Q: A tryptophan on a loop, amid largely hydrophobic helices, marks this site on mitochondrial phosphatidate cytidylyltransferase from Mesangiospermae.

The target sequence is: MQAATAAELAGPLLDLLPPVDFCCAYGSTLLHARPDKSSMVDYILGVADPVQWHSENLQRNPGHYSSWMARLGSGAVTGLADHVGVGVYFNPFVEWRDKRIKYGVVGMKNLAFDILTWDKFYLCGRLQKPVHVLVDNWDIRKVNTVNLEMATSASLLLLPAEFSEHDLYAKICSLSYMGDLRMLFAEDKDKVKKIVDGSFQSFQLMYRPLLQEYISEGR

The starting minibinder, 86 residues long, is: MDLKEIFEKTLRFFQSIASSSSDPRDRFYLRKFFRRVTRAVDVLQEFFSLSPSERRELFRHALKKVAFVVFLFKEKQKKEEEEEEE

A model of the two together, with the target as the first chain:
Amino acid sequence: MQAATAAELAGPLLDLLPPVDFCCAYGSTLLHARPDKSSMVDYILGVADPVQWHSENLQRNPGHYSSWMARLGSGAVTGLADHVGVGVYFNPFVEWRDKRIKYGVVGMKNLAFDILTWDKFYLCGRLQKPVHVLVDNWDIRKVNTVNLEMATSASLLLLPAEFSEHDLYAKICSLSYMGDLRMLFAEDKDKVKKIVDGSFQSFQLMYRPLLQEYISEGR
Amino acid sequence: MDLKEIFEKTLRFFQSIASSSSDPRDRFYLRKFFRRVTRAVDVLQEFFSLSPSERRELFRHALKKVAFVVFLFKEKQKKEEEEEEE
Repeated sequence: MQAATAAELAGPLLDLLPPVDFCCAYGSTLLHARPDKSSMVDYILGVADPVQWHSENLQRNPGHYSSWMARLGSGAVTGLADHVGVGVYFNPFVEWRDKRIKYGVVGMKNLAFDILTWDKFYLCGRLQKPVHVLVDNWDIRKVNTVNLEMATSASLLLLPAEFSEHDLYAKICSLSYMGDLRMLFAEDKDKVKKIVDGSFQSFQLMYRPLLQEYISEGR
Repeated sequence: MDLKEIFEKTLRFFQSIASSSSDPRDRFYLRKFFRRVTRAVDVLQEFFSLSPSERRELFRHALKKVAFVVFLFKEKQKKEEEEEEE
């Protein structure tokens, strides 16, 4: 199905790059649903040592970086990602096999830290929504269970006494955009609904095991 | 609104929920919320070998971040209800 396109590209793409410890694809369900967009595939890559990883990748794939960042080197790339943005360095205009690929790179320790403390909100929010995990050497999937529990608990504090399963996932999805404050106050409710409706079974797989604790208590 | 003011409002919001809610469901959800944050810090211990003071600091950090999200989203819901009534 449509996750197969991102999965088919991941192996050859990762052979092009230095080794990663985590890889997930996201946005793939939206890619084929909007054929007027160019064929863009989105990845988040977790790496053990971002400075060393970018140093090697600048040598392997200098064309993935702007000429400015290539001259500043891997320390500047990592420092910018860690201190200015959302903790992820994006190479957003990679052309490979006639596809446009965007990949973001984060250190594995920062990935775990953000999903467990919500420090920068972006990575925890991304992983509160369905993704297709392709590499998981550190078992981030299990670490992320805590992130999902926190998102569920926060959503339950915000929901009325009666709510549907759809209402819960819509609330979780809305909270997951916390890393973009503009979207908190200007976000179209239709976008959240479309995401939840298009991925409802994926949300169920992610969250229903956590919900049994609350369902067995009558709510 | 500056960062210090946001933090103080968020802390007051949580203290209000914890101490003054008459709905037993709110207290139950709040207690689970605190336990989830405690578990998050326990998992971080596996990655970072935290000292006792680092654990306390990370607990406060994670609690503030999640509480901040709840506070802002509560304000967003209040604004949306007001707009729908108009």

How are its mutants judged?

A: Each is compared with the incumbent, the best design so far. Every structure and every effect on binding comes from a computer model's assessment of the interface, with nothing measured.

Q: What about F68M+L72E+K74L? On binder helix 3, Phe68 and Leu72 touch target Met178, and Lys74 touches target Leu158.

A: It is predicted to bind far worse, with no reliable placement. A charge beside hydrophobic Met178 may be costly, though the replacements cannot be separated.

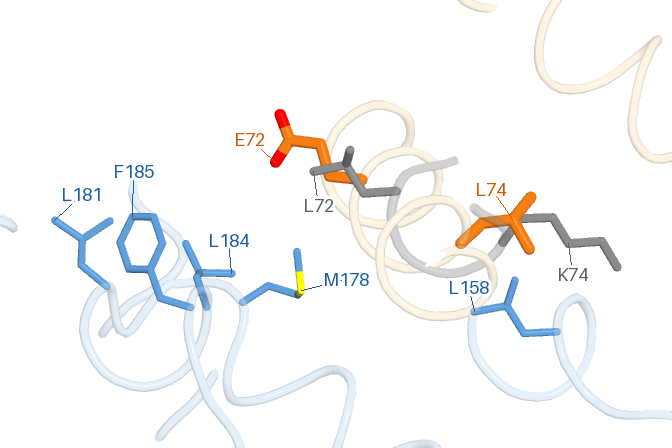
K74L and L72E near target Leu158 and Met178, with old side chains gray, new ones orange and target residues blue. Dashes in these pictures mark polar contacts in a single prediction; the discussion ignores those that don't recur across predictions.

Q: And R39P+F68L+K76R? Arg39, on binder helix 2, contacts target Val146 and Glu149, while Phe68 and Lys76 meet target Met178 and Leu184, respectively.

A: These replacements are predicted to impair binding severely, leaving the pose uncertain. Proline cannot keep the salt bridge to Glu149 and probably distorts the helix.

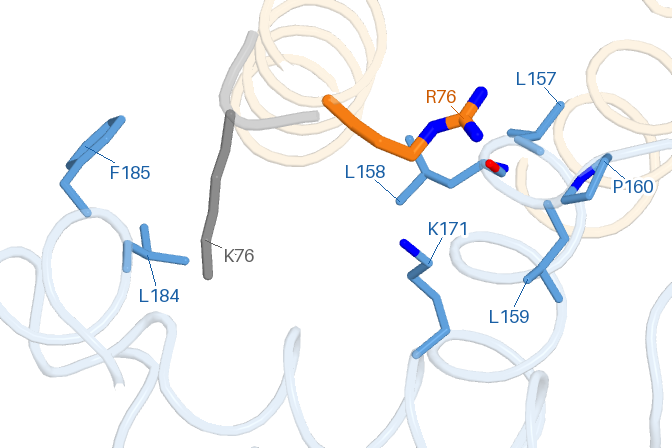
K76R, overlaid on the earlier pose, near target Leu158 and Leu184.

Q: In R25L+K74Y, Arg25 starts against target Ala161, near the target's like-charged Arg219, and Lys74 against target Leu158. What follows?

A: The mutant is predicted to bind worse. Any relief of repulsion seems insufficient, but without a dependable pose the cause is unclear.

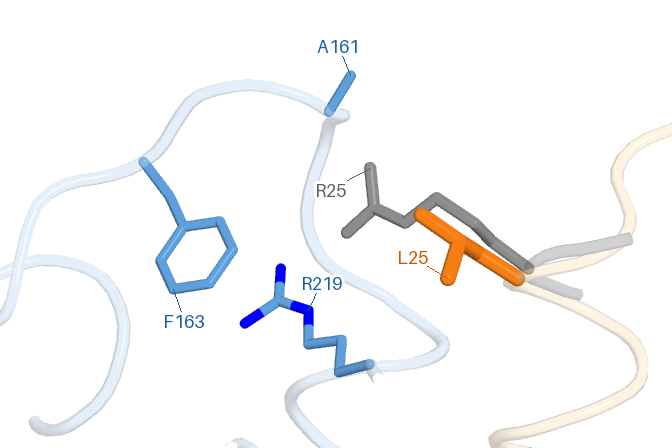
R25L beside target Ala161 and Arg219.

Q: How does E46D+H61K+A62L fare? Glu46 has no lasting contact, His61 hydrogen-bonds to target Asp119, and Ala62 touches target Thr117.

A: It is predicted to impair binding, and its placement is unsettled. Leucine might crowd the spot where alanine fits.

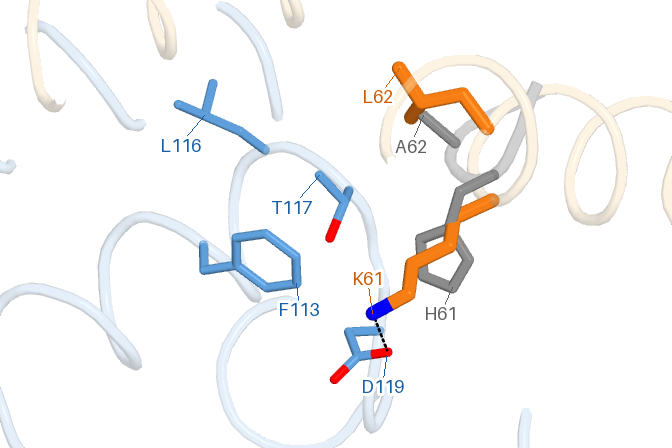
H61K and A62L near target Thr117 and Asp119.

Q: What of R39L+V70S+L72R? Arg39 pairs with target Glu149, Val70 rests on target Ala154 and Leu158, and Leu72 on target Met178.

A: This mutant is predicted to bind much worse, and no convincing complex emerges. Removing a salt bridge while making hydrophobic contacts polar could explain that.

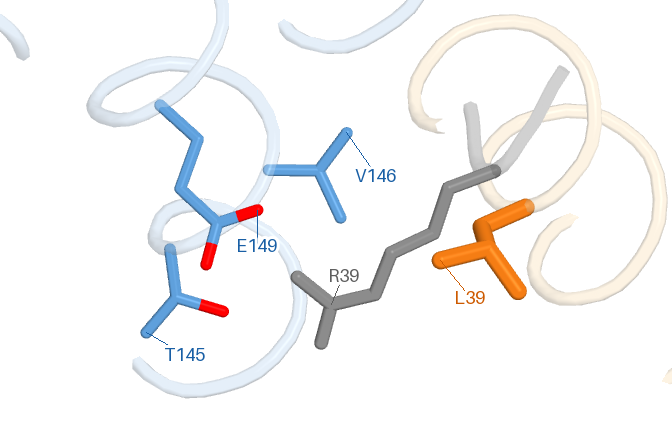
R39L beside target Val146 and Glu149.

Q: K32I+L72M alters Lys32, which pairs with target Glu213 and touches target Tyr214, and Leu72, against target Met178. The result?

A: It is predicted to bind about as well, so the starting design remains the incumbent. Ile32 and Met72 keep the packing partners, and binder Arg35 picks up the salt bridge, perhaps compensating.

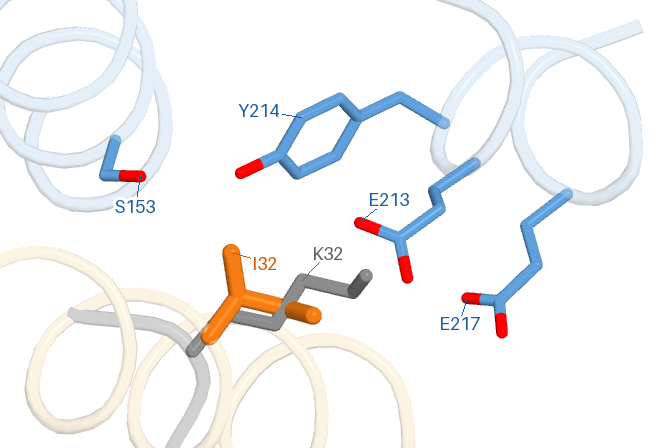
K32I beside target Glu213 and Tyr214.

Q: And Y29H+L30I+L72Q? Tyr29 lies against target Leu156, Leu157 and Tyr214, Leu30 grazes that same Leu157, and Leu72 meets target Met178.

A: The combination is predicted to impair binding greatly, with no trustworthy pose. Histidine and glutamine may be too polar for these greasy surfaces.

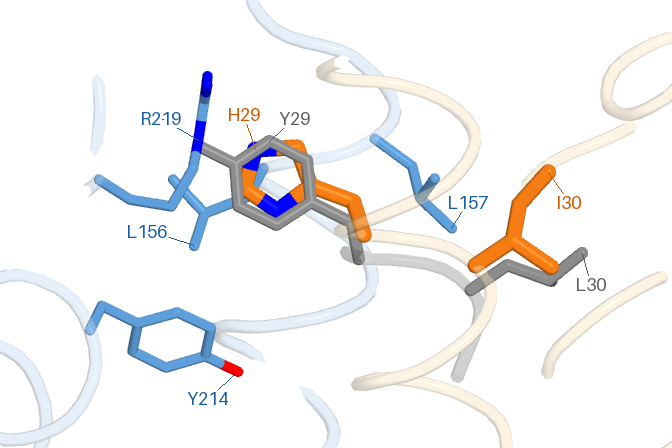
Y29H and L30I near target Leu156, Leu157 and Tyr214.

Q: What about R36H+E57R+H61K? Arg36 touches target Glu149 and pairs with target Glu213, Glu57 lacks a steady partner, and His61 hydrogen-bonds to target Asp119.

A: It is predicted to bind far better and becomes the incumbent. The binder shifts: His36 hydrogen-bonds to Glu149 and touches target Met150, Arg57 brushes target Phe113, and Lys61 forms a salt bridge with Asp119. Binder Asp26 and Leu30 settle against target Leu157. Better-matched packing and charges probably help, but no replacement earns sole credit, and H61K also appears in an earlier losing mutant.

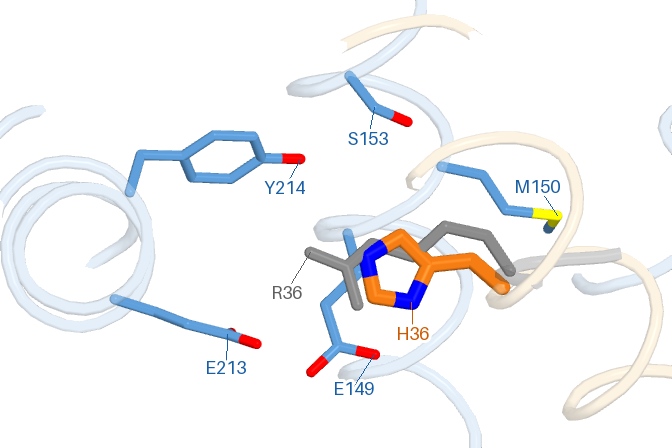
R36H beside target Glu149, Met150 and Glu213.

Q: On this incumbent, what does E54P+F68L+F73I do? Glu54 has no regular partner, Phe68 touches target Met178 and Gly179, and Phe73 touches target Leu157.

A: It is predicted to impair binding sharply. Leu68 holds no steady contact, and Ile73 only skims target Leu158. The smaller side chains may fall short, and proline could disturb helix 3.

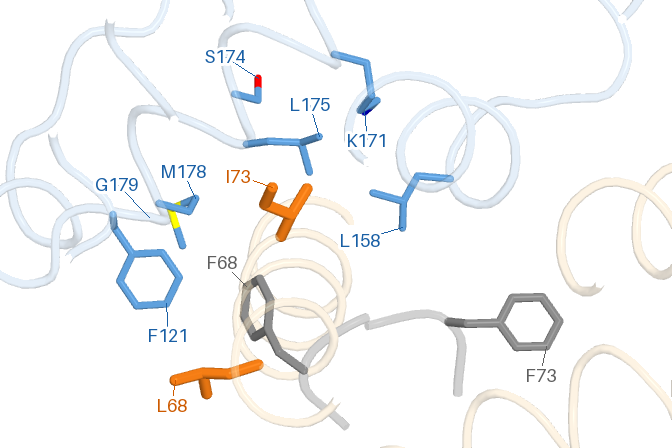
F68L and F73I near target Leu158, Met178 and Gly179.

Q: And F28E+A40D? Phe28 leans on target Tyr214, Glu217 and Arg219, and Ala40 on target Leu116 and Met150.

A: The mutant is predicted to bind far worse. Glu28 hardly reaches the target, while Asp40 sits against target Val146, close to target Glu149. Lost packing and repulsion between acids are likely causes.

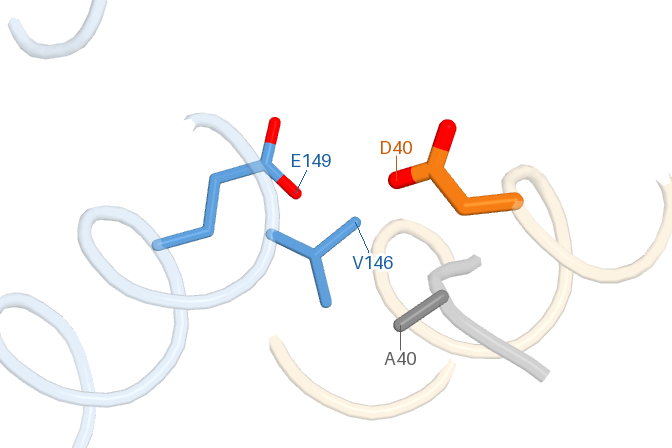
A40D near target Val146 and Glu149, with the old binder overlaid on the new pose.

Q: How about L30P+K61I+L72E? Leu30 contacts target Leu157, Lys61 target Thr117 and Asp119, and Leu72 target Leu158 and Met178.

A: It is predicted to bind much worse and cannot be placed reliably. A proline within the helix, a lost salt bridge and an acid facing hydrophobic residues are all plausible causes.

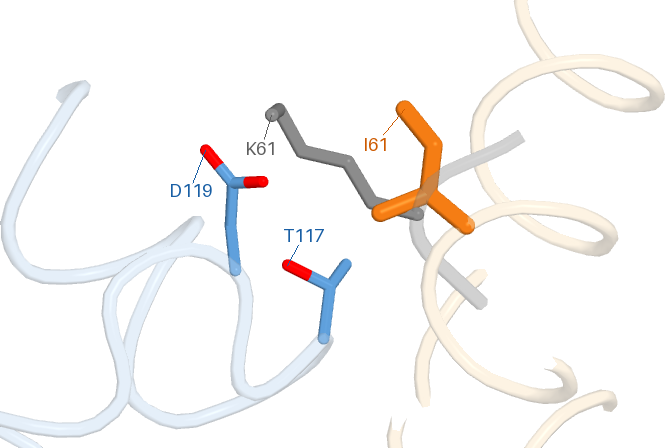
K61I beside target Thr117 and Asp119.

Q: In L58F+V69I+F73R, the old residues touch target Phe113, Ala154 and Leu157, respectively. What happens?

A: Together the replacements are predicted to impair binding heavily. Each keeps its partner, and Arg73 adds a hydrogen bond to Leu157's backbone, but binder Lys32 loses its salt bridge to target Glu213, and some packing elsewhere goes. These contacts hardly explain so large a drop.

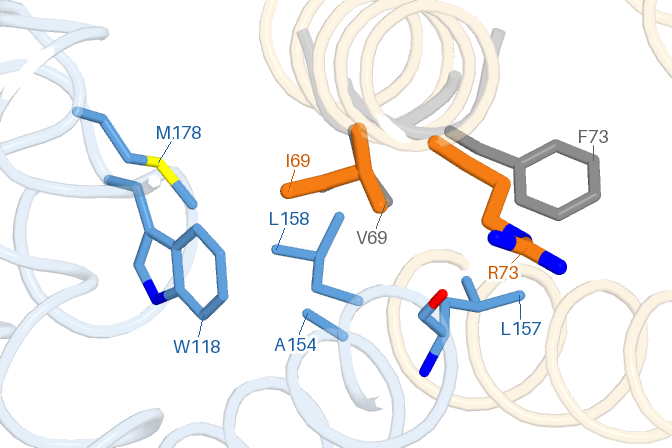
V69I and F73R near target Ala154 and Leu157.

Q: What about F28Y+V69I? Phe28 lies against target Tyr214, Glu217 and Arg219, and Val69 against target Ala154.

A: The pair is predicted to improve binding, and both carry forward. Tyr28 retains ring packing on Tyr214 and hydrogen-bonds to Glu217, while Ile69 stays on Ala154. The added hydroxyl is a plausible contributor, though no mutant isolates it.

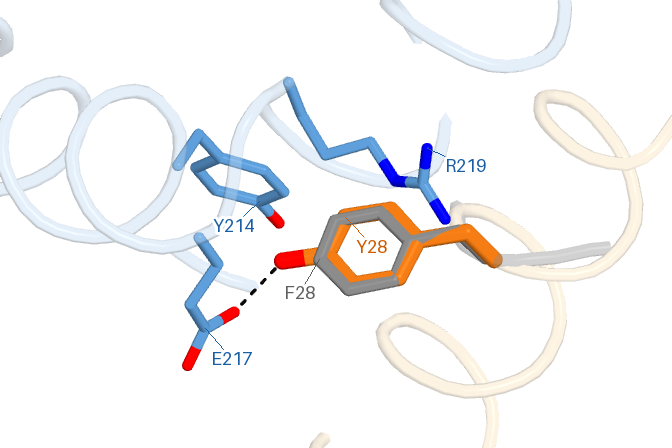
F28Y beside target Tyr214, Glu217 and Arg219.

Q: And Y29W+V37F+I69Y? Tyr29 nestles among target Leu156, Leu157, Tyr214 and Arg219, Val37 grazes target Met150, and Ile69 meets target Ala154.

A: This mutant is predicted to bind far worse, without a credible pose. The larger rings may overfill the interface.

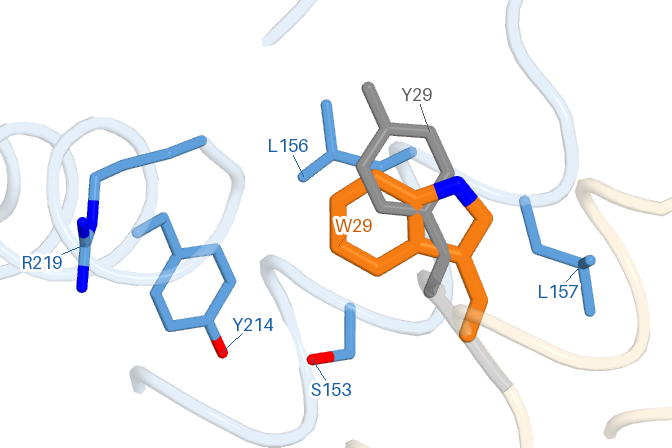
Y29W near target Leu156, Leu157 and Tyr214.

Q: What does L44Y+K65M+F68M do? Leu44 touches target Ala112, Phe113 and Leu116. Lys65 hydrogen-bonds to that leucine's backbone and lies along target Thr117, Met150 and the loop tryptophan, Trp118. Phe68 meets target Phe121 and Met178.

A: It is predicted to bind better and becomes the incumbent. All keep their packing partners, and Tyr44 adds a hydrogen bond to the backbone of target Lys109. Uncharged Met65 may suit the hydrophobic surroundings of Trp118, but individual contributions are unresolved.

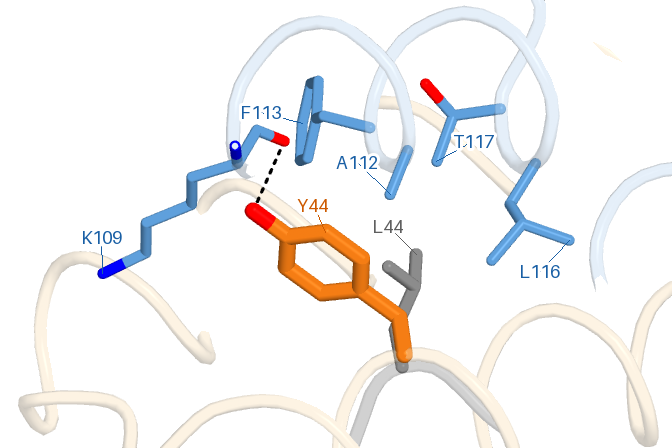
L44Y beside target Lys109, Ala112, Phe113 and Leu116.

Q: Which design comes out best overall?

A: The one carrying F28Y+R36H+L44Y+E57R+H61K+K65M+F68M+V69I, which is predicted to bind far better than the start, with a confidently modelled interface.

Its sequence is: MDLKEIFEKTLRFFQSIASSSSDPRDRYYLRKFFRHVTRAVDVYQEFFSLSPSERRRLFRKALKMVAMIVFLFKEKQKKEEEEEEE

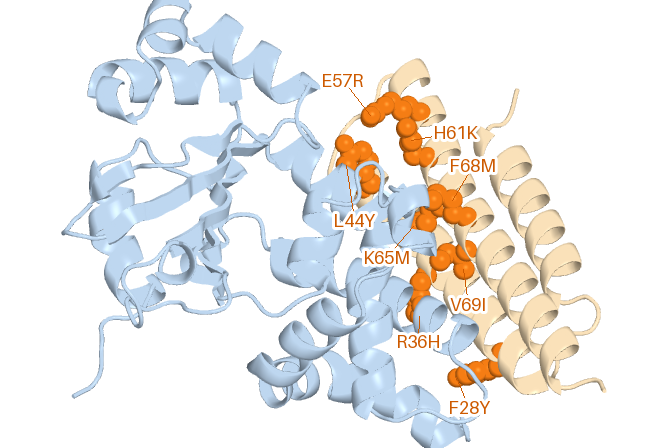
The final complex, with the target pale blue, the binder pale orange and side chains that differ from the start as orange spheres.

Q: So what does this target want from a binder?

A: The predictions favor two helices presenting a hydrophobic face edged with polar partners. On binder helix 2, that means Tyr29 and Leu30 against target Leu157, a small Ala40 against target Leu116, and tyrosines at 28 and 44 that both pack and hydrogen-bond. Binder His36 and Arg39 engage target Glu149.

On helix 3, they favor positive Arg57 and Lys61 near target Asp119, nonpolar Met65, Met68, Ile69 and Leu72 across the target's Trp118 and Met178 patch, and Phe73 on target Leu157.

They disfavor prolines in these helices, acids at binder positions 28, 40 and 72, and enlarging positions 29, 37 and 69 together. Since every mutant combines replacements, these preferences for single positions remain inferences.